# Mutational analysis of a minibinder against a bacterial histidine phosphatase family protein

The target is a bacterial histidine phosphatase family protein.

Target sequence: MKTLIIMRHAKSSWDQTNLADHDRPLKKRGERDAPRMGELLLDEDLTPDLIISSSAKRAVATAEAAADACDYAGNIVVTRNLYHADPDTFIDELQGITDQSSVVVMVVGHNPGLEELLEELTGVWQRLPTAAIAIVNLPVNSWEELNDMTRGSLVNLWTPKSIAG

Starting binder sequence: QSDPRNVGGILEDFLFDGEALPEGRELLAGDEAAAEAFRREQAEATEALFAAGLINAELREIALRIVQSRHERNQRKLRRARQQRQQQ

In silico complex, binder last:
């Protein structure tokens, strides 16, 4: 059994129109929401063993804030491969995990690829607003076994709105 | 100069969020015309935003790639649904 945490980057800023999309920072709301979602992971005993993030500035900032708030012990793996990635690319990255002590793995990325990944793995479509966290249980013994025929289960979905009450 | 009317938030929700596909996430088998019309609508909306100066060329290209990738995925789903019906 492996656990995949799917996290969409937190609210980003559109205020600087000359920035490349890759370099857009978080908005103040996103800076507030990301650590709150990390605190939730800690409270639920879901601190990841491994975090893999899109290289986009907004994704890295989200991953760093969540990691700090959930007492994540490792380095965050940052890759441009997850920048606006589709489901096949997420699966390829996860298949590359050789350390099987990485039982709980979080990916931080972008829509629509994250919503499509969730649907591909679970058969359930759910909207993932910014900073949303979906928890998926995968019936595999190694990440290399993961493929597009794997049928996991959506265990929980949290959003900044749903935890604010 | 930028308009503070939260245009960026609308762009994110419309172009890059799954909410930009409001008529359900599953396309009915045999509904290829509706799928193509939706692809065209999203592409035309992107071009209109670009022509209006509301998005730059980079955001236009990213949005168009996402529209095309999602369309290709939806077409694969429609073909699988047809194959399953033909095997029944």
């Amino acid at each position: 059994m492996k656990t995949l945490i799917i996290m969409r980057h937190a609210k980003s800023s559109w205020d600087q129109t000359n920035l490349a999309d890759h370099d857009r920072p978080l908005k103040k709301r996103g800076e507030r929401d990301a650590p709150r979602m990390g605190e939730l992971l800690l409270d639920e005993d879901l601190t990841p063993d491994l975090i893999i993030s899109s290289s986009a500035k907004r994704a890295v900032a989200t991953a760093e804030a969540a990691a700090d708030a959930c007492d994540y012990a490792g380095n965050i793996v940052v890759t441009r491969n997850l920048y606006h990635a589709d489901p096949d690319t997420f699966i390829d990255e996860l298949q590359g995990i050789t350390d099987q002590s990485s039982v709980v793995v979080m990916v931080v990325g972008h829509n629509p690829g994250l919503e499509e990944l969730l649907e591909e793995l679970t058969g359930v479509w759910q909207r993932l607003p910014t900073a949303a966290i979906a928890i998926v249980n995968l019936p595999v013994n190694s990440w290399e076994e993961l493929n597009d025929m794997t049928r996991g289960s959506l265990v929980n979905l949290w959003t900044p709105k749903s935890i604010a009450g | 100069q930028s308009d503070p009317r939260n245009v960026g938030g609308i762009l994110e929700d419309f172009l890059f969020d799954g909410e930009a596909l409001p008529e359900g996430r599953e396309l009915l088998a045999g509904d290829e015309a509706a799928a193509e019309a939706f692809r065209r609508e999203q592409a035309e909306a992107t071009e209109a935003l670009f022509a209006a100066g509301l998005i730059n060329a980079e955001l236009r290209e990213i949005a168009l790639r996402i529209v095309q990738s999602r369309h290709e995925r939806n077409q694969r789903k429609l073909r699988r649904a047809r194959q399953q019906r033909q095997q029944q």

All structures and effects on binding described here are computed, not measured.

## The binder's N-terminal loop and helix 3

The first mutant combines G8L, G9E and R25K. In the binder's loop, Gly8 forms a backbone hydrogen bond with target Trp14 and Gly9 grazes the same residue, while Arg25 in helix 1 has no stable contact. The mutant scores below the starting design, which remains the running best. It cannot be placed reliably on the target, possibly because the loop needs the small size or flexibility of these glycines.

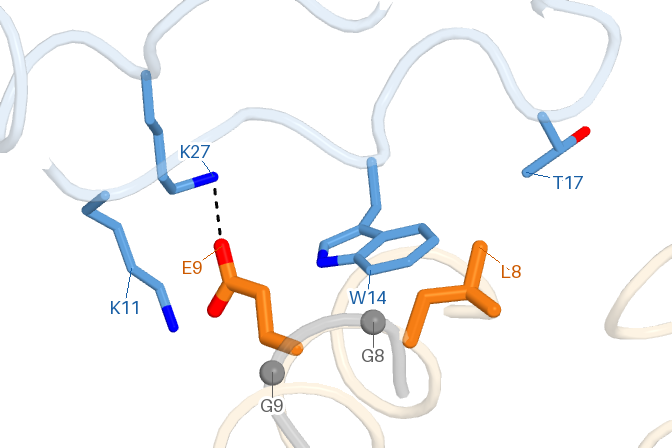
G8L and G9E near target Trp14, with old side chains in gray, new ones in orange and target residues in blue. In every panel, a dashed line is a polar contact in that particular model; the text goes by what most predictions agree on, which may be fewer bonds.

L21F changes a helix 1 residue with no lasting target contact, and S69R a helix 3 serine that just reaches target Asp86. This pair scores above the running best and is carried forward. Phe21 remains unengaged, whereas Arg69 lies against Asp86, and binder Arg70 loses its salt bridge to target Glu116. A long, positive side chain plausibly suits this acidic site, although the two mutations are not tested separately.

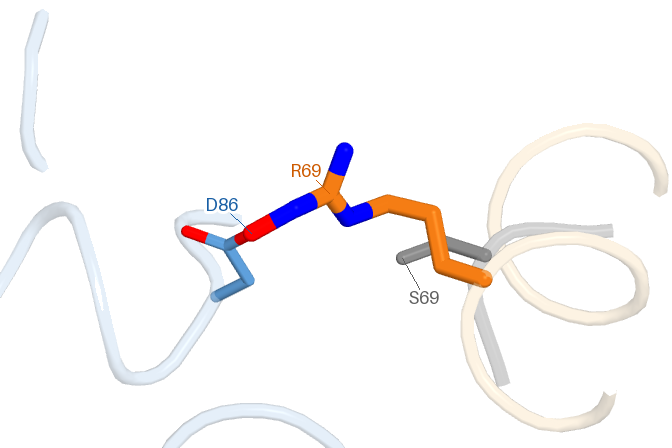
S69R beside target Asp86.

E12Q, F16K and I66S come next. Binder Glu12 pairs with target Arg8 and hydrogen-bonds to Ser12 and Trp14, while binder Phe16 and Ile66 rest on target His84 and Pro112, respectively. The result scores far below the running best. No dependable binding mode emerges, perhaps because a charge pair and nonpolar packing are removed at once.

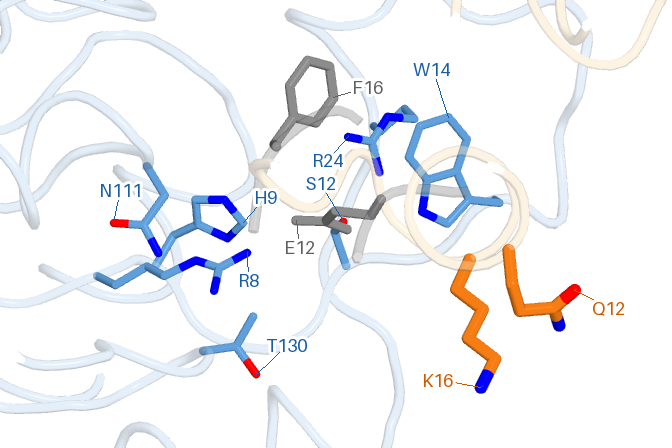
F16K and E12Q laid onto the earlier design's pose, near target Arg8, Ser12, Trp14 and Asn111.

G8Y, L28F and R73V replace the glycine at target Trp14, a noncontacting helix 1 leucine, and a helix 3 arginine that lies along target Glu116 and pairs with Glu119 and Glu120. Together they score far below the running best, and the complex is too uncertain to interpret. Valine offers neither arginine's reach nor its charge, which may matter here, as may a bulky ring in the loop.

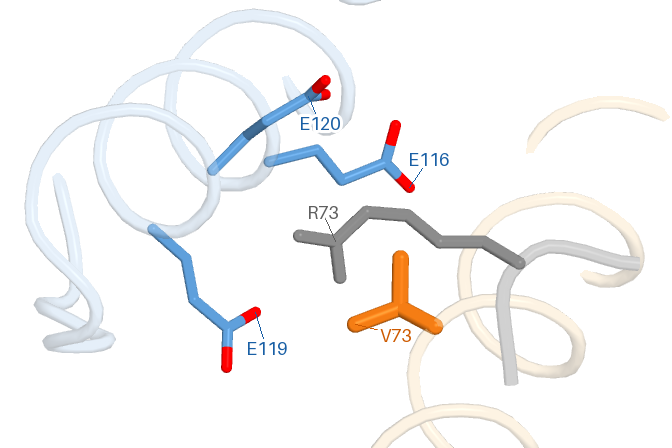
R73V opposite target Glu116, Glu119 and Glu120.

## Around target Arg127 and Trp14

D17H is made with E26K and L28A. Binder Asp17 forms a salt bridge with target Arg8 but also sits near the like-charged target Glu115; the other two residues, in helix 1, have no persistent contacts. Scoring above the running best, this mutant takes its place. In a shifted pose, His17 hydrogen-bonds to target Asn111, Glu115 and Arg127, and binder Asp13 takes up a pairing with Arg8. Binder Arg70 regains target Glu116, while binder Arg73 and Lys77 release target Glu119. Relief of repulsion near Glu115 is a reasonable explanation, though the helix 1 mutations may contribute.

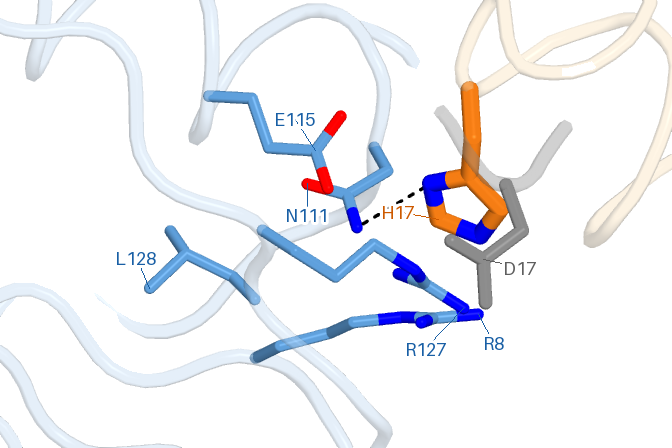
D17H among target Arg8, Asn111, Glu115 and Arg127.

Of the residues changed by R5I, G8Q and R60Q, only Gly8 meets the target, now lightly, at Trp14. The combination scores below the running best. Gln8 hydrogen-bonds to Trp14 and lies against it, but the binder moves and its Asp13 parts from target Arg8. The added contact may not repay what the rearrangement costs elsewhere.

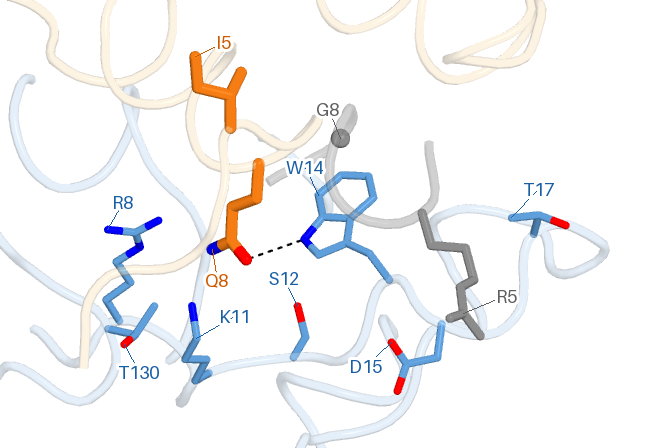
G8Q and R5I near target Ser12, Trp14 and Asp15.

E19D shortens a helix 1 glutamate paired with target Arg127, and R70Y replaces a helix 3 arginine that touches target Pro112 and pairs with Glu116. This mutant scores below the running best. Asp19 keeps its salt bridge, but Tyr70 only brushes Glu116, and in the altered pose binder Asp13 and Lys77 lose their salt bridges. A neutral ring probably complements Glu116 less well than arginine, although E19D could share responsibility.

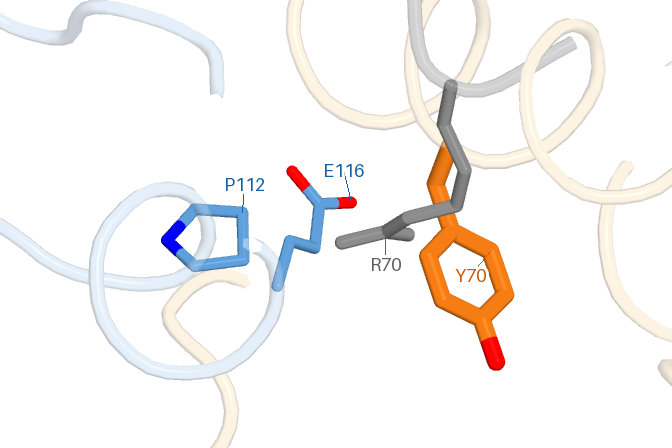
R70Y beside target Pro112 and Glu116.

R5H and G8N alter the loop, where Arg5 has no regular partner and Gly8 skims target Trp14. The mutant scores about level with the running best and is not retained. Asn8 settles against Trp14, while binder Asp13 loses target Arg8 and binder Arg25 leaves target Trp125. Gains and losses may cancel, and glycine is apparently not essential at position 8.

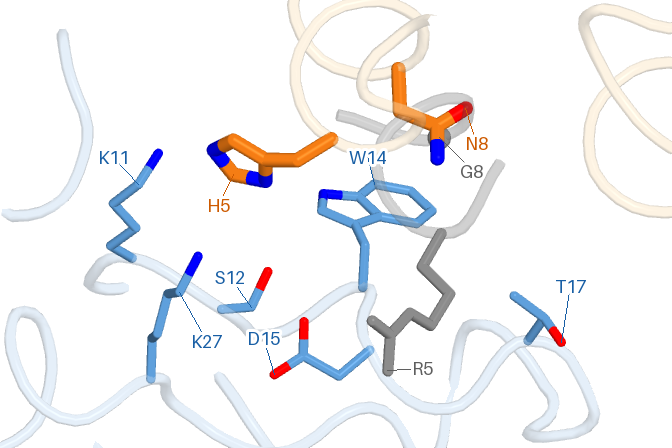
G8N and R5H near target Lys11, Trp14 and Asp15.

## The binder's helices and the adjoining loop

E58F and R76F lie toward opposite ends of helix 3. Binder Glu58 contacts target Ala20 and Asp21, hydrogen-bonding to the latter's backbone, and binder Arg76 pairs with target Asp88. The double mutant scores far below the running best. Its position on the target is unresolved, but phenylalanine can supply neither polar interaction, which is a likely cause.

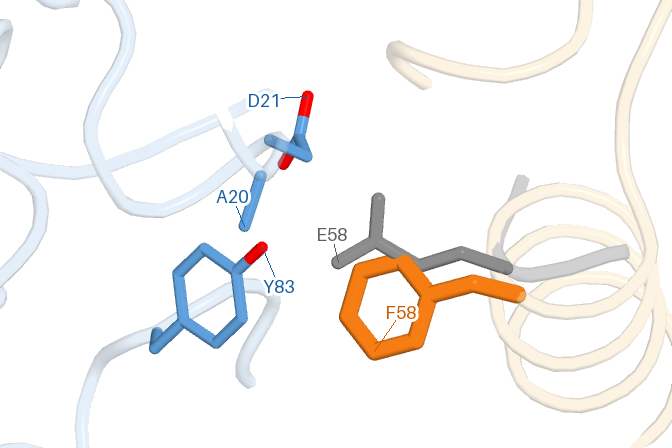
E58F laid onto the earlier design's pose, with target Ala20, Asp21 and Tyr83.

P22I, E41R and Q75M fall in helices 1, 2 and 3, at positions without sustained target contacts. The mutant scores above the running best, and all three mutations are kept. None of the new side chains engages the target either, but the pose changes: binder Val7 meets target Trp14, and binder Glu12 and Arg73 pair with target Arg127 and Asp86, respectively. Binder Asp13 and Glu19 lose salt bridges. The effect seems indirect, and the contacts do not clearly explain it.

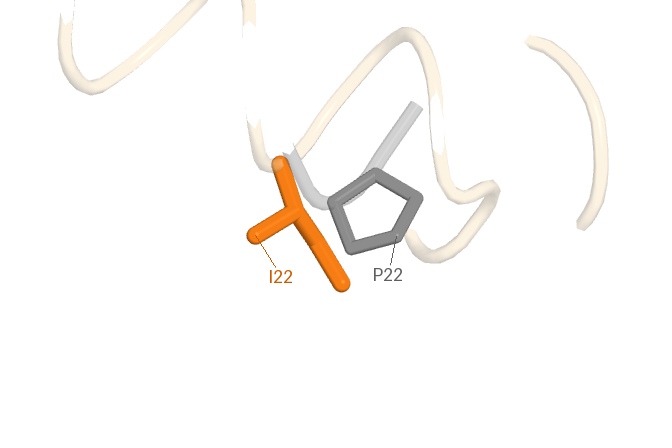
P22I, with no target residue close enough to be drawn.

F16H, R70K and R73A alter both the loop and helix 3. Binder Phe16 now rests on target Asn111 and Pro112. Both arginines pair with target Glu116, and Arg73 also pairs with target Asp86 and lies across Pro87 and Asp88. The mutant scores far below the running best and yields no trustworthy complex. Truncating the well-connected Arg73 is a plausible cause, but its effect cannot be separated from the others.

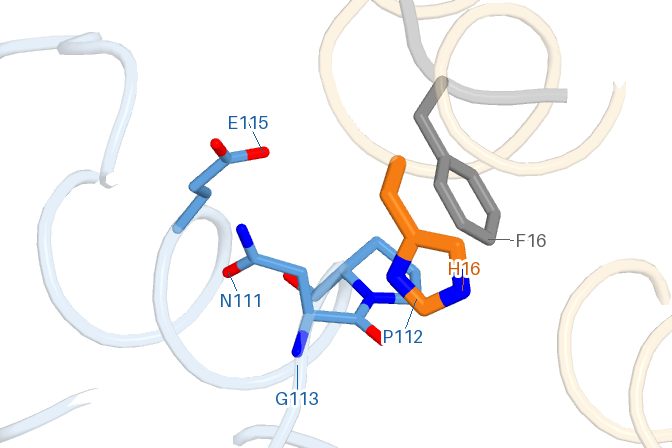
F16H laid onto the earlier design's pose, near target Asn111, Pro112 and Glu115.

H17N is combined with R25K and K26S. Binder His17 hydrogen-bonds to target Glu115 and touches Trp125 and Arg127, binder Arg25 now pairs with target Glu119, and binder Lys26 is unengaged. These changes score far below the running best. Asn17 hydrogen-bonds to target Arg8 and Arg127 but misses Glu115 and Trp125, and Lys25 finds no stable partner. Binder Arg69 and Arg73 also lose their salt bridges to target Asp86 as the pose moves. Preserving polarity or charge may be insufficient when side-chain shape changes.

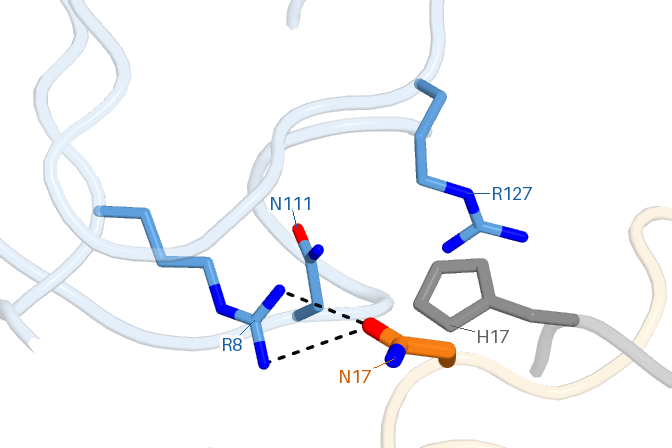
H17N near target Arg8, Asn111 and Arg127, with the old binder laid onto the new pose.

I10V in the loop and L49H in helix 2 replace residues that make no consistent contact. The pair scores above the running best and is adopted. Neither new residue holds the target, but binder Glu12 gives up target Arg127 and gains His9, Arg58 and Asn111. Binder Val7 leaves target Trp14, and binder His17 loses its bond to target Glu115. The mutations may act indirectly by seating Glu12 better among basic residues.

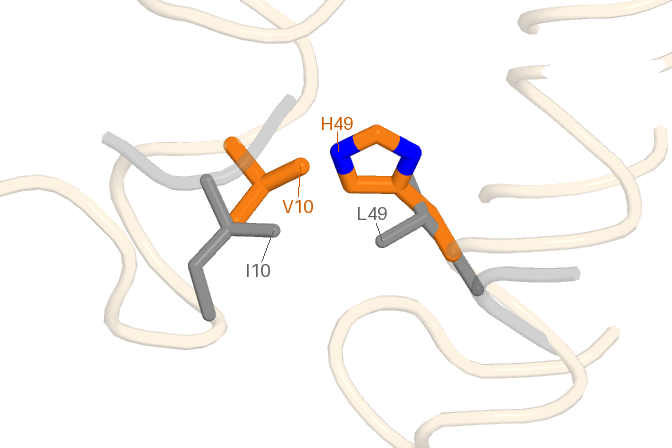
I10V and L49H, with no target residue near enough to show.

## The binder's acidic residues and their surroundings

G8E, E12V and E58K each alter charge. Binder Gly8 grazes target Trp14, and binder Glu58 holds target Ala20 and Asp21. Binder Glu12 pairs with target Arg8 and Arg58 in a pocket that includes His9, His84 and Asn111. The mutant scores far below the running best, with no reliable placement. Valine would leave the pocket's arginines without this acidic partner, and lysine may be repelled by Asp21.

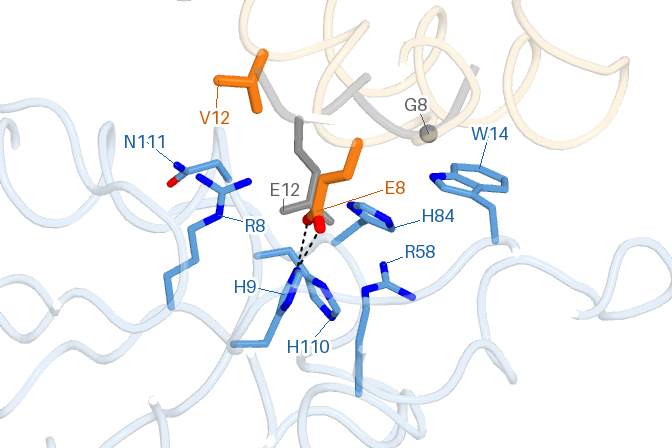
E12V and G8E with target Arg8, His9, Trp14 and Arg58.

D31S, in a connecting loop, and A43L, in helix 2, change residues with no enduring target contact. The mutant scores roughly the same as the running best, which stays unchanged. Ser31 and Leu43 are equally unengaged, consistent with tolerant positions outside the interface.

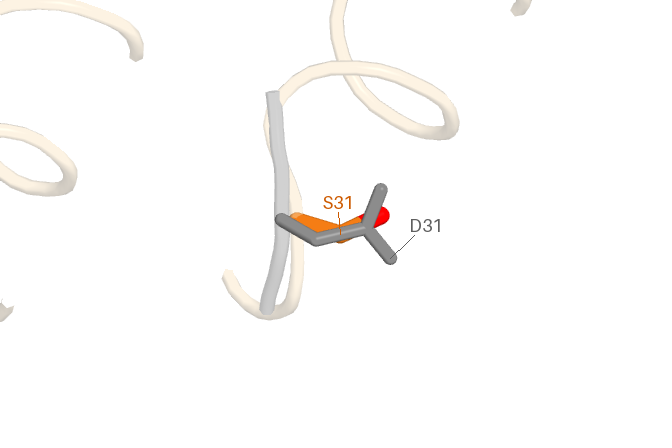
D31S, with no target residue within drawing distance.

E12L changes the pocket glutamate, alongside R69M and R70K. Binder Arg69 pairs with target Asp86 and hydrogen-bonds to Thr89, and binder Arg70 pairs with target Glu116. The triple mutant scores far below the running best. In the shifted complex, Leu12 lies against target Trp14 and lacks the pocket contacts, Met69 only skims target His84 and Asp86, and Lys70 preserves its salt bridge. Loss of charge at positions 12 and 69 is therefore the likelier explanation.

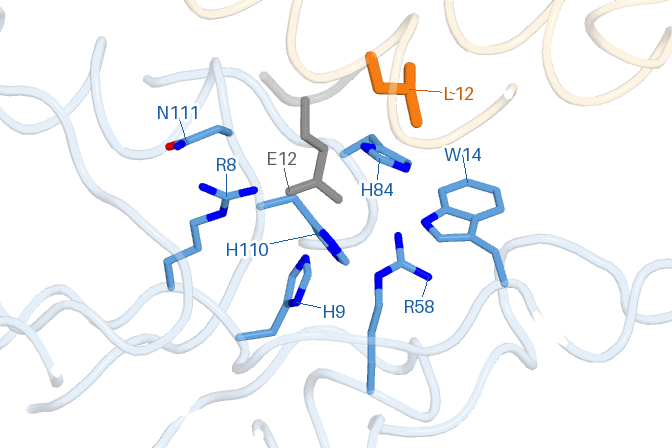
E12L with target Arg8, Trp14, Arg58 and His84.

D13R reverses the charge of a loop aspartate currently paired with target Arg8 and Arg127, and E58S shortens the glutamate at target Ala20 and Asp21. This mutant scores far below the running best. Neither new residue keeps a stable contact, and as the binder moves, its Glu12 loses contacts with target His9, Arg58 and Asn111. Repulsion at position 13 and insufficient reach at position 58 may both contribute.

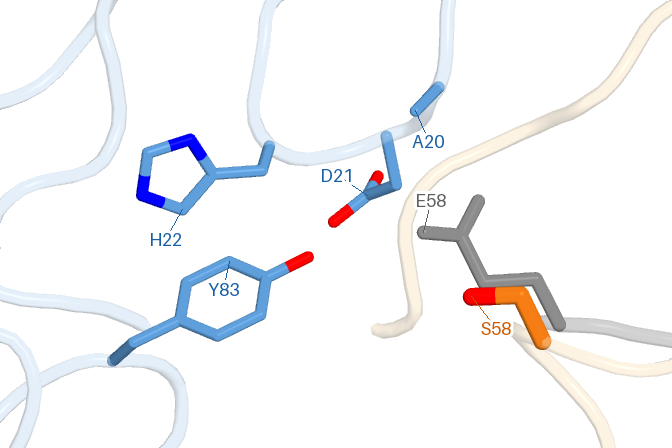
E58S near target Ala20, Asp21, His22 and Tyr83.

## The interface as a whole

The overall best design carries I10V, D17H, L21F, P22I, E26K, L28A, E41R, L49H, S69R and Q75M. It scores far above the starting design, and its interface is predicted with confidence.

Final binder sequence: QSDPRNVGGVLEDFLFHGEAFIEGRKLAAGDEAAAEAFRRRQAEATEAHFAAGLINAELREIALRIVQRRHERNMRKLRRARQQRQQQ

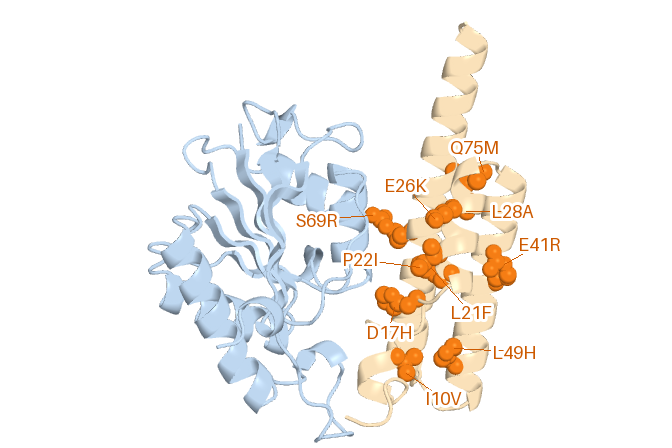
The final complex, with the target in pale blue, the binder in pale orange and side chains that differ from the start as orange spheres.

The predictions favor a binder that complements two oppositely charged regions of the target. At the basic pocket they favor acidic loop residues: binder Glu12 for target Arg8 and Arg58, and binder Asp13 for target Arg8 and Arg127. Nearby, the preferred design has His17 against target Arg127, and Arg25 reaching target Glu119 and Trp125.

Along the acidic surface they favor long, basic side chains on helix 3. Binder Arg69, Arg70, Arg73, Arg76, Lys77 and Arg80 collectively engage target Asp86, Asp88, Glu116, Glu120 and Asp148. Earlier in that helix, binder Glu58 bonds to the backbone of target Asp21, and the binder's nonpolar Leu59, Ile62 and Ile66 cover target Trp14, Tyr83, His84 and Pro112.

The predictions disfavor removing the acids at binder positions 12, 13 and 58, or exchanging the contacting arginines of helix 3 for neutral residues. No mutant with a larger residue at position 8 improves on its parent. Because every mutant combines mutations, these preferences for individual positions remain inferences.